The target is a glycosidase from Vibrio.

Target sequence: MINNKKALILALCSTALWGCQSTGKDVVLEPAAVPADLEAFMMACDNPDHNYREGVSKKFIYVSGAFTDSYWALHDDRLMQYKGNNVYQLVHEEHEGIFDIQFAKAGWTDVYIFENSRYWTPEVPSYMKRGGFAKPSTVEFKEPGKYVWSLKLDENGKEQYGMIAKCS

Starting antibody Fv, with VH and VL each numbered sequentially: VH: EVQLQQSGADLVKPGASVKLSCTASGFDFTWLHMHWVKQRPEQGLEWIGRIYPEIGETKYDPKFQGKATITTDTSSNTAYLQLSSLTSEDTAVYYCASNPYWLPGAMHYWGQGTSVTVSS VL: DIQMTQSPASLSASVGETVTITCRASGNIYSALAWYQQKQGKSPQLLVYSADKLYDGVPSRFSGSGSGTQYSLKINSLQPEDFGSYYCQHNYNSPSTFGGGTKLEIK

Here is the predicted structure of the unmutated complex.
Amino acid sequence: MINNKKALILALCSTALWGCQSTGKDVVLEPAAVPADLEAFMMACDNPDHNYREGVSKKFIYVSGAFTDSYWALHDDRLMQYKGNNVYQLVHEEHEGIFDIQFAKAGWTDVYIFENSRYWTPEVPSYMKRGGFAKPSTVEFKEPGKYVWSLKLDENGKEQYGMIAKCS
Amino acid sequence: EVQLQQSGADLVKPGASVKLSCTASGFDFTWLHMHWVKQRPEQGLEWIGRIYPEIGETKYDPKFQGKATITTDTSSNTAYLQLSSLTSEDTAVYYCASNPYWLPGAMHYWGQGTSVTVSS
Amino acid sequence: DIQMTQSPASLSASVGETVTITCRASGNIYSALAWYQQKQGKSPQLLVYSADKLYDGVPSRFSGSGSGTQYSLKINSLQPEDFGSYYCQHNYNSPSTFGGGTKLEIK
Repeated sequence: MINNKKALILALCSTALWGCQSTGKDVVLEPAAVPADLEAFMMACDNPDHNYREGVSKKFIYVSGAFTDSYWALHDDRLMQYKGNNVYQLVHEEHEGIFDIQFAKAGWTDVYIFENSRYWTPEVPSYMKRGGFAKPSTVEFKEPGKYVWSLKLDENGKEQYGMIAKCS
Repeated sequence: EVQLQQSGADLVKPGASVKLSCTASGFDFTWLHMHWVKQRPEQGLEWIGRIYPEIGETKYDPKFQGKATITTDTSSNTAYLQLSSLTSEDTAVYYCASNPYWLPGAMHYWGQGTSVTVSS
Repeated sequence: DIQMTQSPASLSASVGETVTITCRASGNIYSALAWYQQKQGKSPQLLVYSADKLYDGVPSRFSGSGSGTQYSLKINSLQPEDFGSYYCQHNYNSPSTFGGGTKLEIK
């Protein structure tokens, strides 16, 4: 198990060491306890598509955020595909930078954000929570490239796990 | 809960300008899109435009380009609608409405409306 | 620009009846469709957002449905307080536009 939470704290503090003594940045939390097979599935960028009707979501799910290409819109390029096992994934090219984000069903009927911190780094699995009027999650991409976004719902359609991982 | 409080009614002369206000509370003002909506007597609702206060970005319906100017003062959590070169067509009730910028699917909160009457 | 076509423009119904109001968008709005009620002399009030989700405090006799370009508001078992005007609106992109409205008269 990689402890990226310690590295994240040190990286955030090293550039603003005196600022780390002030309030305003979250302490790195432990990764969600995701079963190993499910975590490997959620990190894979080549899982085959399944029919959306096989999944628990009755509406299409998108990655929505402050992206320069789509700015919070429910854009077809950011439509997540159903991959089986109640896992939804999007493989997409991302720019380097910091973005506010959420997973959103069509019409923003339900939105999902990372549970443990507003500020989240890819490669770390998270428990998910229902968003809405709570401010969206923030993700930093330290490198441009192709990433997989993953959302796992339970059998009742309730949010469980989320993850962002870099593809090769 | 977000509350939007609008300025009071105005009676103005043709050719003048008017500036309406809408003060938000109960939510971070810089997290909102602030919209303005026009309703002429016995008519439907018309979207005028909106502003994102964090950066001052505005969008307008083309019909209101040159007529309407939307601004904000983030220190007072207030959005403004300025209407220029008033005519009888500008006699209406003007509403402000808002939603969090990440939830653009509906306008969740509405002000009480401000009546503007343009009379000679 | 996406235009909203709302029908009917006016509607009369008795207390206890069920009515349906429809809106058609000229392009896909991805269920970013809201329904508002406006009573005489009052501001619009949100009834339904995201096409089918009831806003807090709205009675369950109201329901929304639809996707893509076709949407409906259904009012079951009309009550006297339901009279007034109803508007659909998309807020998917700019400009946001409203339907022409439906005036609901009880009787």

All structures and binding effects described here are computed predictions rather than measurements.

## Trial 1: VH position 102

With serine in place of VH Trp102, the binder is predicted to be far inferior to the starting design, which remains the reference (the best design so far). This CDR-H3 tryptophan lies against target Trp72, Gln102 and the Phe133–Pro136 loop, and hydrogen-bonds to the backbone of target Gly132. The serine variant cannot be placed reliably, perhaps because so short a side chain can neither fill the site nor reach that backbone.

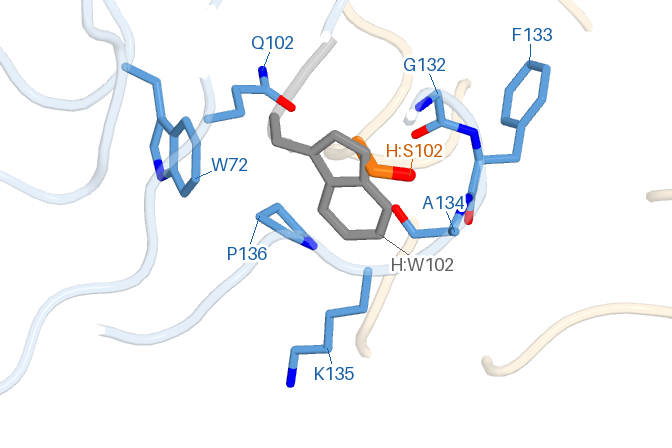
Serine (orange) in place of VH Trp102 (gray), overlaid on the earlier pose, with target Trp72, Gln102 and Gly132–Pro136 (blue). Here and below, any dashes link polar atoms that lie close in one sampled model; the text goes by what most predictions agree on, which may be fewer bonds.

## Trial 2: VH position 108

Given phenylalanine in place of VH His108, the complex is expected to be more stable. Both CDR-H3 side chains contact target Phe133, and the less polar ring probably suits that aromatic partner better. VH Tyr101 also gains a hydrogen bond to target Lys135. This variant becomes the reference.

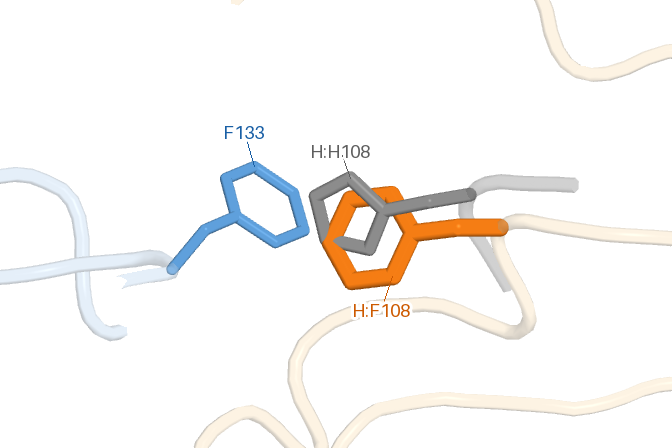
Phenylalanine in place of VH His108, beside target Phe133.

## Trial 3: VH position 102

According to the model, glutamine in place of VH Trp102 likely has little effect on binding. Glutamine gives up the packing along target Phe133–Pro136 but keeps contact with target Trp72 and Gln102, as well as hydrogen bonds to the target backbone at Gly132 and Ala134. VH Trp31 and Tyr101 now meet target Pro136. Set beside serine, this suggests that reach and hydrogen bonding matter more here than an aromatic ring. The reference keeps tryptophan.

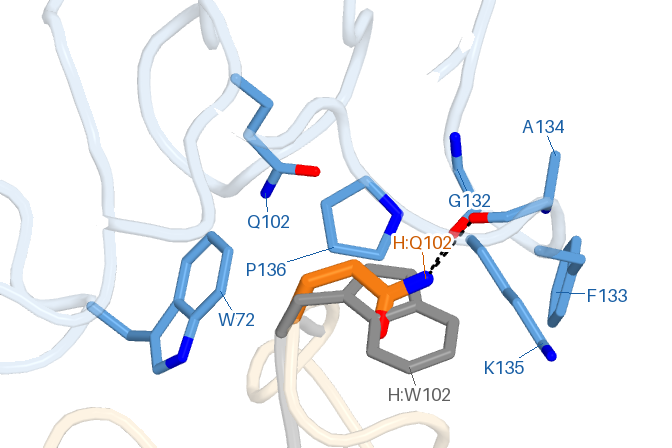
Glutamine in place of VH Trp102, with target Trp72, Gln102 and Gly132–Pro136.

## Trial 4: VH position 103

With glycine in place of VH Leu103, the modelled binder is much poorer. The CDR-H3 leucine rests against target Trp108, Gly132 and Phe133, whereas the variant has no dependable pose. Glycine presumably removes hydrophobic packing and may also loosen the loop. Leucine stays.

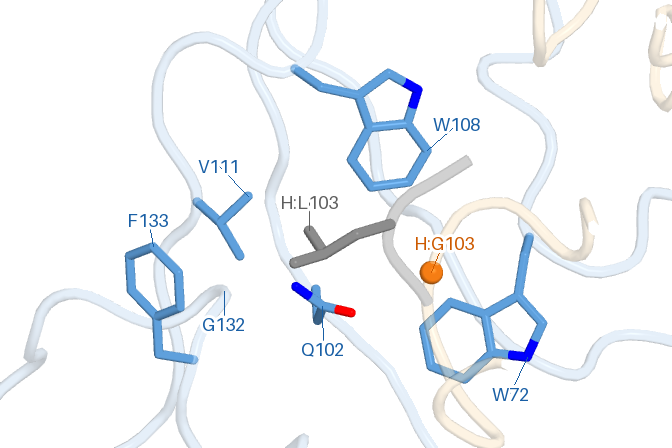
Glycine in place of VH Leu103, with target Trp108, Val111, Gly132 and Phe133.

## Trial 5: VH 101 and 103, VL 30

If the binder acquires glutamate in place of VH Tyr101, valine in place of VH Leu103 and leucine in place of VL Tyr30, the complex is predicted to be far less stable. In the reference, VH Tyr101 touches target Trp72 and hydrogen-bonds to target Asp100 and Lys135. VL Tyr30, in CDR-L1, lies along target Tyr62, Leu74 and Asp76. Glutamate might be repelled by target Asp100, and valine has less reach than leucine, but the variant's placement is uncertain and no mutation can be singled out. None is kept.

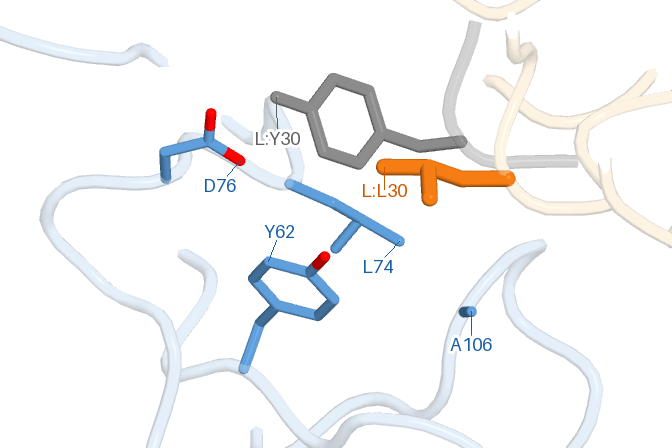
Leucine in place of VL Tyr30, with target Tyr62, Leu74, Asp76 and Ala106.

## Trial 6: VH position 104

The model indicates that aspartate in place of VH Pro104 likely diminishes binding greatly. The proline sits against target Trp108, and no trustworthy complex emerges for the variant. A carboxylate is probably a poor partner for the indole ring, and CDR-H3 may also depend on proline's rigidity. The reference is unchanged.

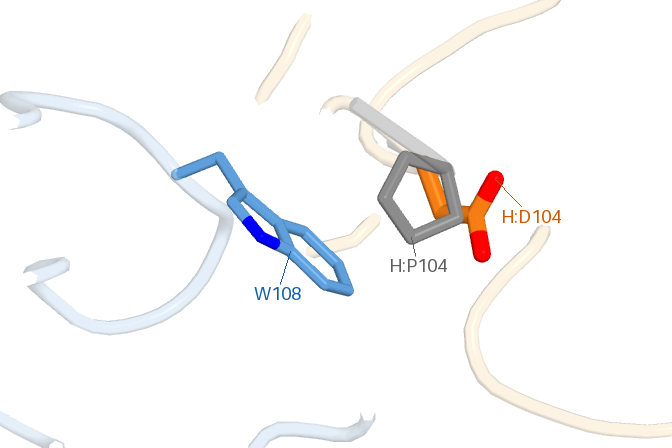
Aspartate in place of VH Pro104, beside target Trp108.

## Trial 7: VL position 50

With threonine in place of VL Ser50, the binder is predicted to be inferior. This CDR-L2 serine contacts target Gly107 and Thr109 and hydrogen-bonds to the glycine's backbone. Threonine loses that bond, although it adds contact with target Trp108 and VL Lys53 gains a bond to the backbone of target Thr109. The extra methyl group may turn the hydroxyl away from its partner. Serine is retained.

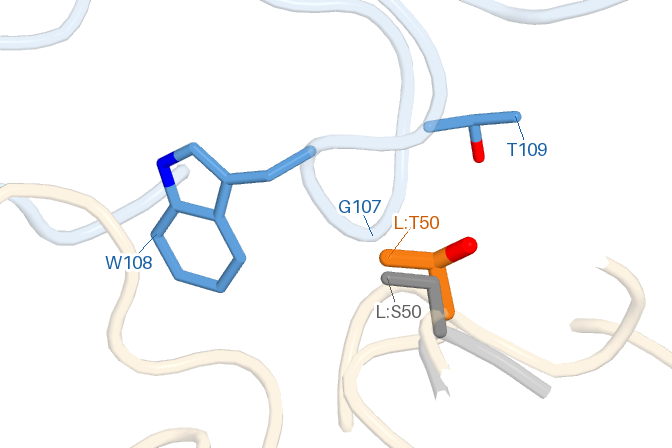
Threonine in place of VL Ser50, with target Gly107, Trp108 and Thr109.

## Trial 8: VH 105, VL 30 and 92

Given lysine in place of VH Gly105 and leucine in place of both VL Tyr30 and VL Tyr92, the computed complex is less stable. In the reference, VH Gly105 only grazes target Gly107 and Trp108. VL Tyr92, in CDR-L3, contacts target Ala73 and hydrogen-bonds to the backbone of target Leu74. Crowding by lysine or loss of the tyrosine hydroxyls could contribute, but the effects cannot be separated and the new contacts are unresolved. The reference stands.

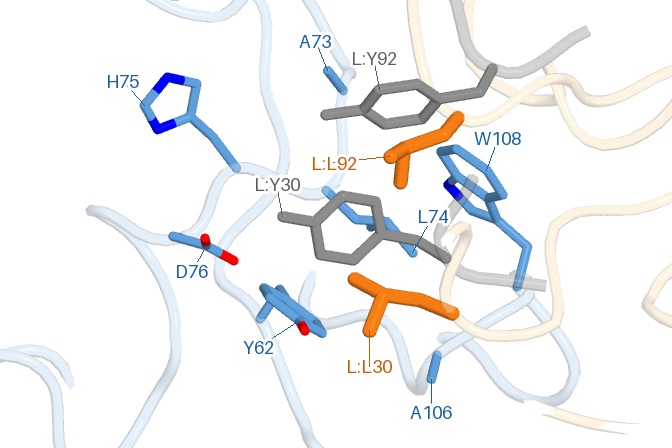
Leucines in place of VL Tyr30 and Tyr92, with target Tyr62, Ala73–Asp76, Ala106 and Trp108.

## Trial 9: VH 103 and 109, VL 92

By the model's account, aspartate in place of VH Leu103, lysine in place of VH Tyr109 and tryptophan in place of VL Tyr92 together likely weaken binding severely. The variant has no reliable pose. A charge at VH 103, beside target Trp108 and Phe133, is a plausible cause. However, VH Tyr109 also brushes target Phe133, and VL Tyr92 bonds to target Leu74, so the cost may be shared. None is carried forward.

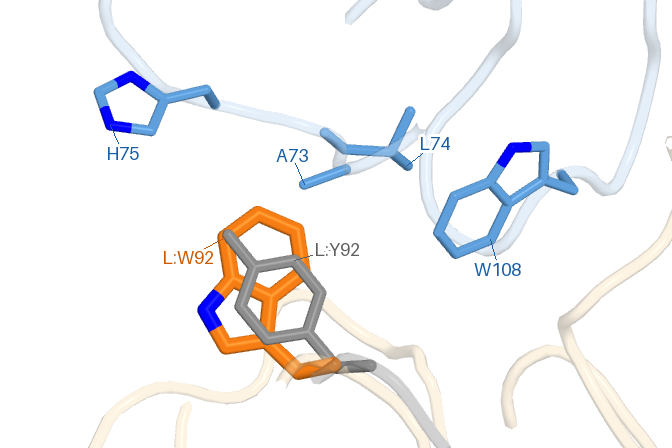
Tryptophan in place of VL Tyr92, overlaid on the earlier pose, with target Ala73, Leu74, His75 and Trp108.

## Trial 10: VH position 31

With leucine in place of VH Trp31, the binder is expected to be roughly equivalent. Either CDR-H1 residue leans on target Lys135, suggesting that a smaller hydrophobic group suffices. VH Tyr101 loses its hydrogen bond to that lysine at no evident cost. The reference keeps tryptophan.

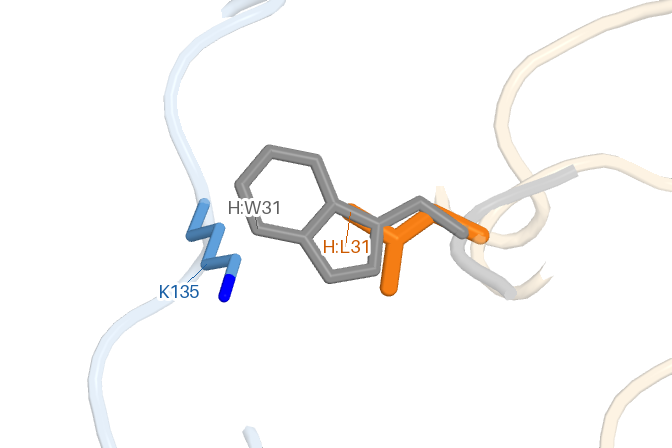
Leucine in place of VH Trp31, beside target Lys135.

## Trial 11: VH position 101

If the binder acquires alanine in place of VH Tyr101, the complex is predicted to be far more stable. Alanine still touches target Trp72 but forfeits the hydrogen bonds to target Asp100 and Lys135. Elsewhere, VH Ile55 meets target Tyr71, VH Leu103 reaches target Val111, and VL Ser50 bonds to the backbone of target Trp108. Packing between VH Trp102 and target Gln102 is lost, as are the contacts of VL Tyr30 with target Asp76. Removing the bulky ring may let the surrounding loops settle more favorably. This variant becomes the reference.

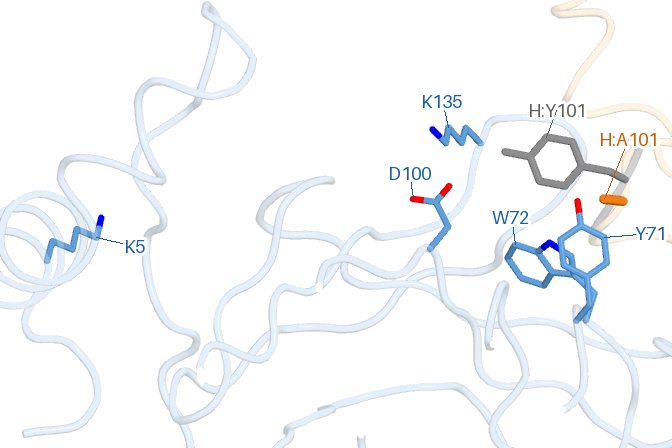
Alanine in place of VH Tyr101, with target Tyr71, Trp72, Asp100 and Lys135.

## Trial 12: VL 30, 31 and 55

According to the model, leucine in place of VL Tyr30, aspartate in place of VL Ser31 and phenylalanine in place of VL Tyr55 together likely enhance binding. At VL 31, in CDR-L1, a hydrogen bond to target Lys59 becomes a salt bridge. VL 30 keeps its backbone bond to target Gly107, and VL 55 still only skims target Phe133, while VH Trp102 loses its bond to target Ala134. The charge pair is a plausible source of the gain, although it is not tested alone. All three mutations enter the reference.

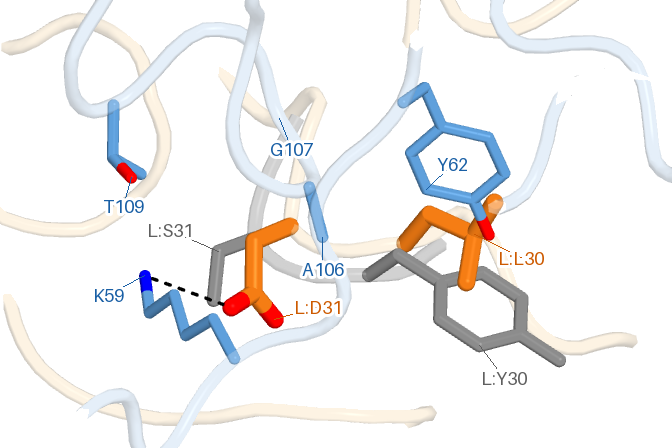
Leucine in place of VL Tyr30 and aspartate in place of VL Ser31, with target Lys59, Tyr62 and Gly107.

## Trial 13: VH position 108

With isoleucine in place of VH Phe108, the modelled binder is inferior. Contact with target Phe133 persists, but VL Ala32 no longer rests on target Trp108. Since phenylalanine outperforms both histidine and isoleucine, the position appears to favor a side chain that is both aromatic and nonpolar. Phenylalanine stays.

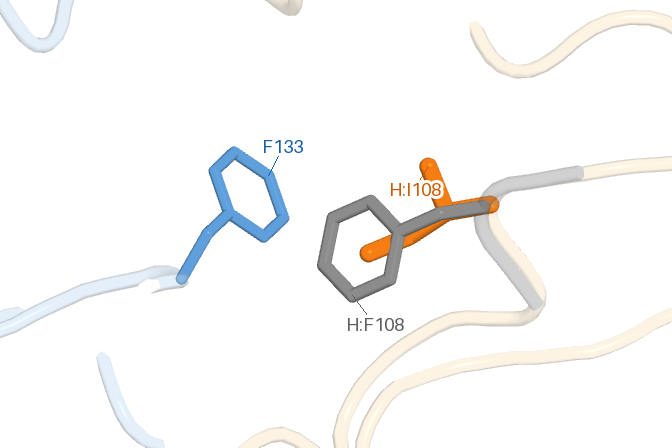
Isoleucine in place of VH Phe108, beside target Phe133.

## Trial 14: VH position 101

Given serine in place of VH Ala101, the complex is expected to be about as stable as before. Serine contacts target Trp72 more fully, and VH Glu54 gains a hydrogen bond to target Tyr71, but VH Tyr52 loses its packing and hydrogen bond with target Trp72. These shifts may cancel, leaving either small residue acceptable. The reference keeps alanine.

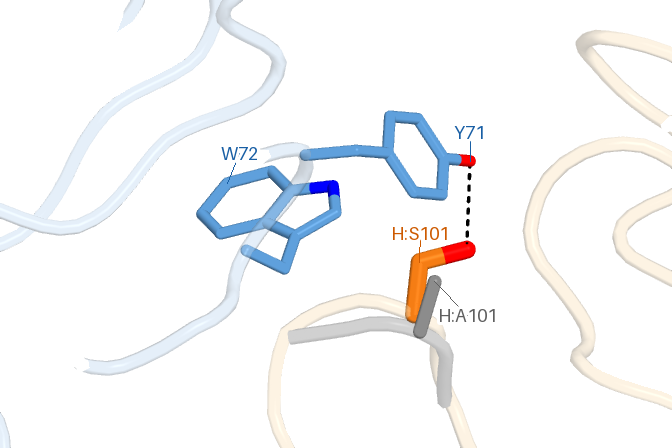
Serine in place of VH Ala101, with target Tyr71 and Trp72.

## Trial 15: VH 54, 103 and 108

The model suggests that lysine in place of VH Glu54, phenylalanine in place of VH Leu103 and isoleucine in place of VH Phe108 together likely diminish binding. The CDR-H2 lysine reaches target Tyr71, where glutamate had no steady contact, and VH Phe103 adds contact with target Trp108. VH Trp31 shifts from target Lys135 to Ala66 and Trp72, while VH Tyr52 loses its hold on target Trp72. VH Ile108 still meets target Phe133 but is unfavorable alone, so the effects of the other two mutations remain unknown. The reference is unchanged.

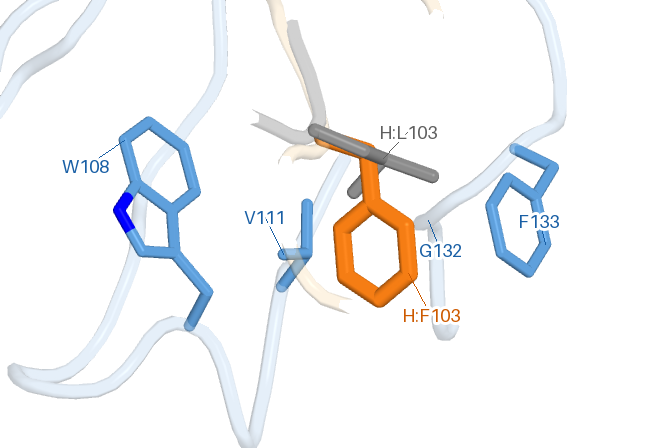
Phenylalanine in place of VH Leu103, with target Trp108, Val111, Gly132 and Phe133.

## Trial 16: VL position 30

With alanine in place of VL Leu30, the binder is predicted to be poorer. The backbone bond to target Gly107 survives, so this residue's own contacts do not explain the result. VL Ala32 loses contact with target Trp108, which hints that a larger side chain helps position CDR-L1. Leucine is retained.

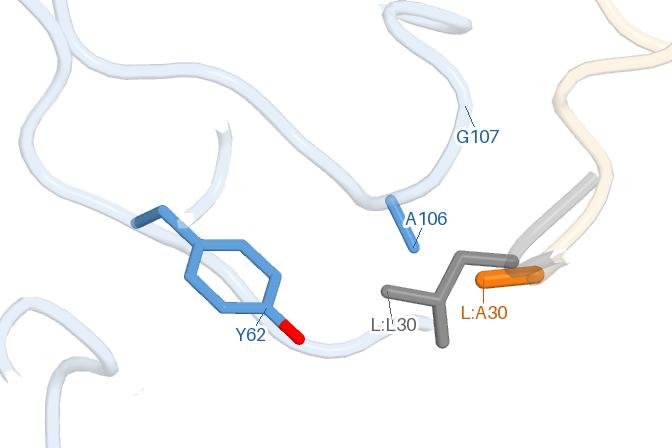
Alanine in place of VL Leu30, with target Tyr62, Ala106 and Gly107.

## Final design and target preferences

The best design is that of trial 12, predicted to bind far better than the start. It carries VH Ala101 and Phe108, and VL Leu30, Asp31 and Phe55.

Final sequence: VH: EVQLQQSGADLVKPGASVKLSCTASGFDFTWLHMHWVKQRPEQGLEWIGRIYPEIGETKYDPKFQGKATITTDTSSNTAYLQLSSLTSEDTAVYYCASNPAWLPGAMFYWGQGTSVTVSS VL: DIQMTQSPASLSASVGETVTITCRASGNILDALAWYQQKQGKSPQLLVYSADKLFDGVPSRFSGSGSGTQYSLKINSLQPEDFGSYYCQHNYNSPSTFGGGTKLEIK

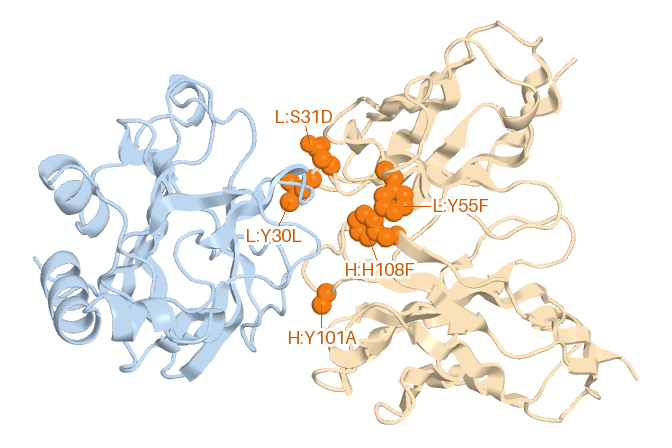
The final complex, with the target pale blue, the binder pale orange and the mutated side chains as orange spheres.

The predictions favor an interface built on CDR-H3 packing against target Trp72, Trp108 and Phe133. They call for a small residue at VH 101 (alanine or serine), a long hydrogen-bond donor at VH 102 (tryptophan or glutamine), leucine at VH 103, proline at VH 104 and phenylalanine at VH 108. At VH 31, either tryptophan or leucine serves against target Lys135.

The favored VL contacts are largely polar. VL Ser50 and the backbone of VL Leu30 hydrogen-bond to target Gly107, while VL Asp31 and Lys53 pair with target Lys59 and Asp110, respectively.

The predictions disfavor tyrosine at VH 101, serine at VH 102, glycine at VH 103, aspartate at VH 104, isoleucine at VH 108, alanine at VL 30 and threonine at VL 50. Acidic residues at VH 101 and 103 are also suspect, although they appear only alongside other mutations.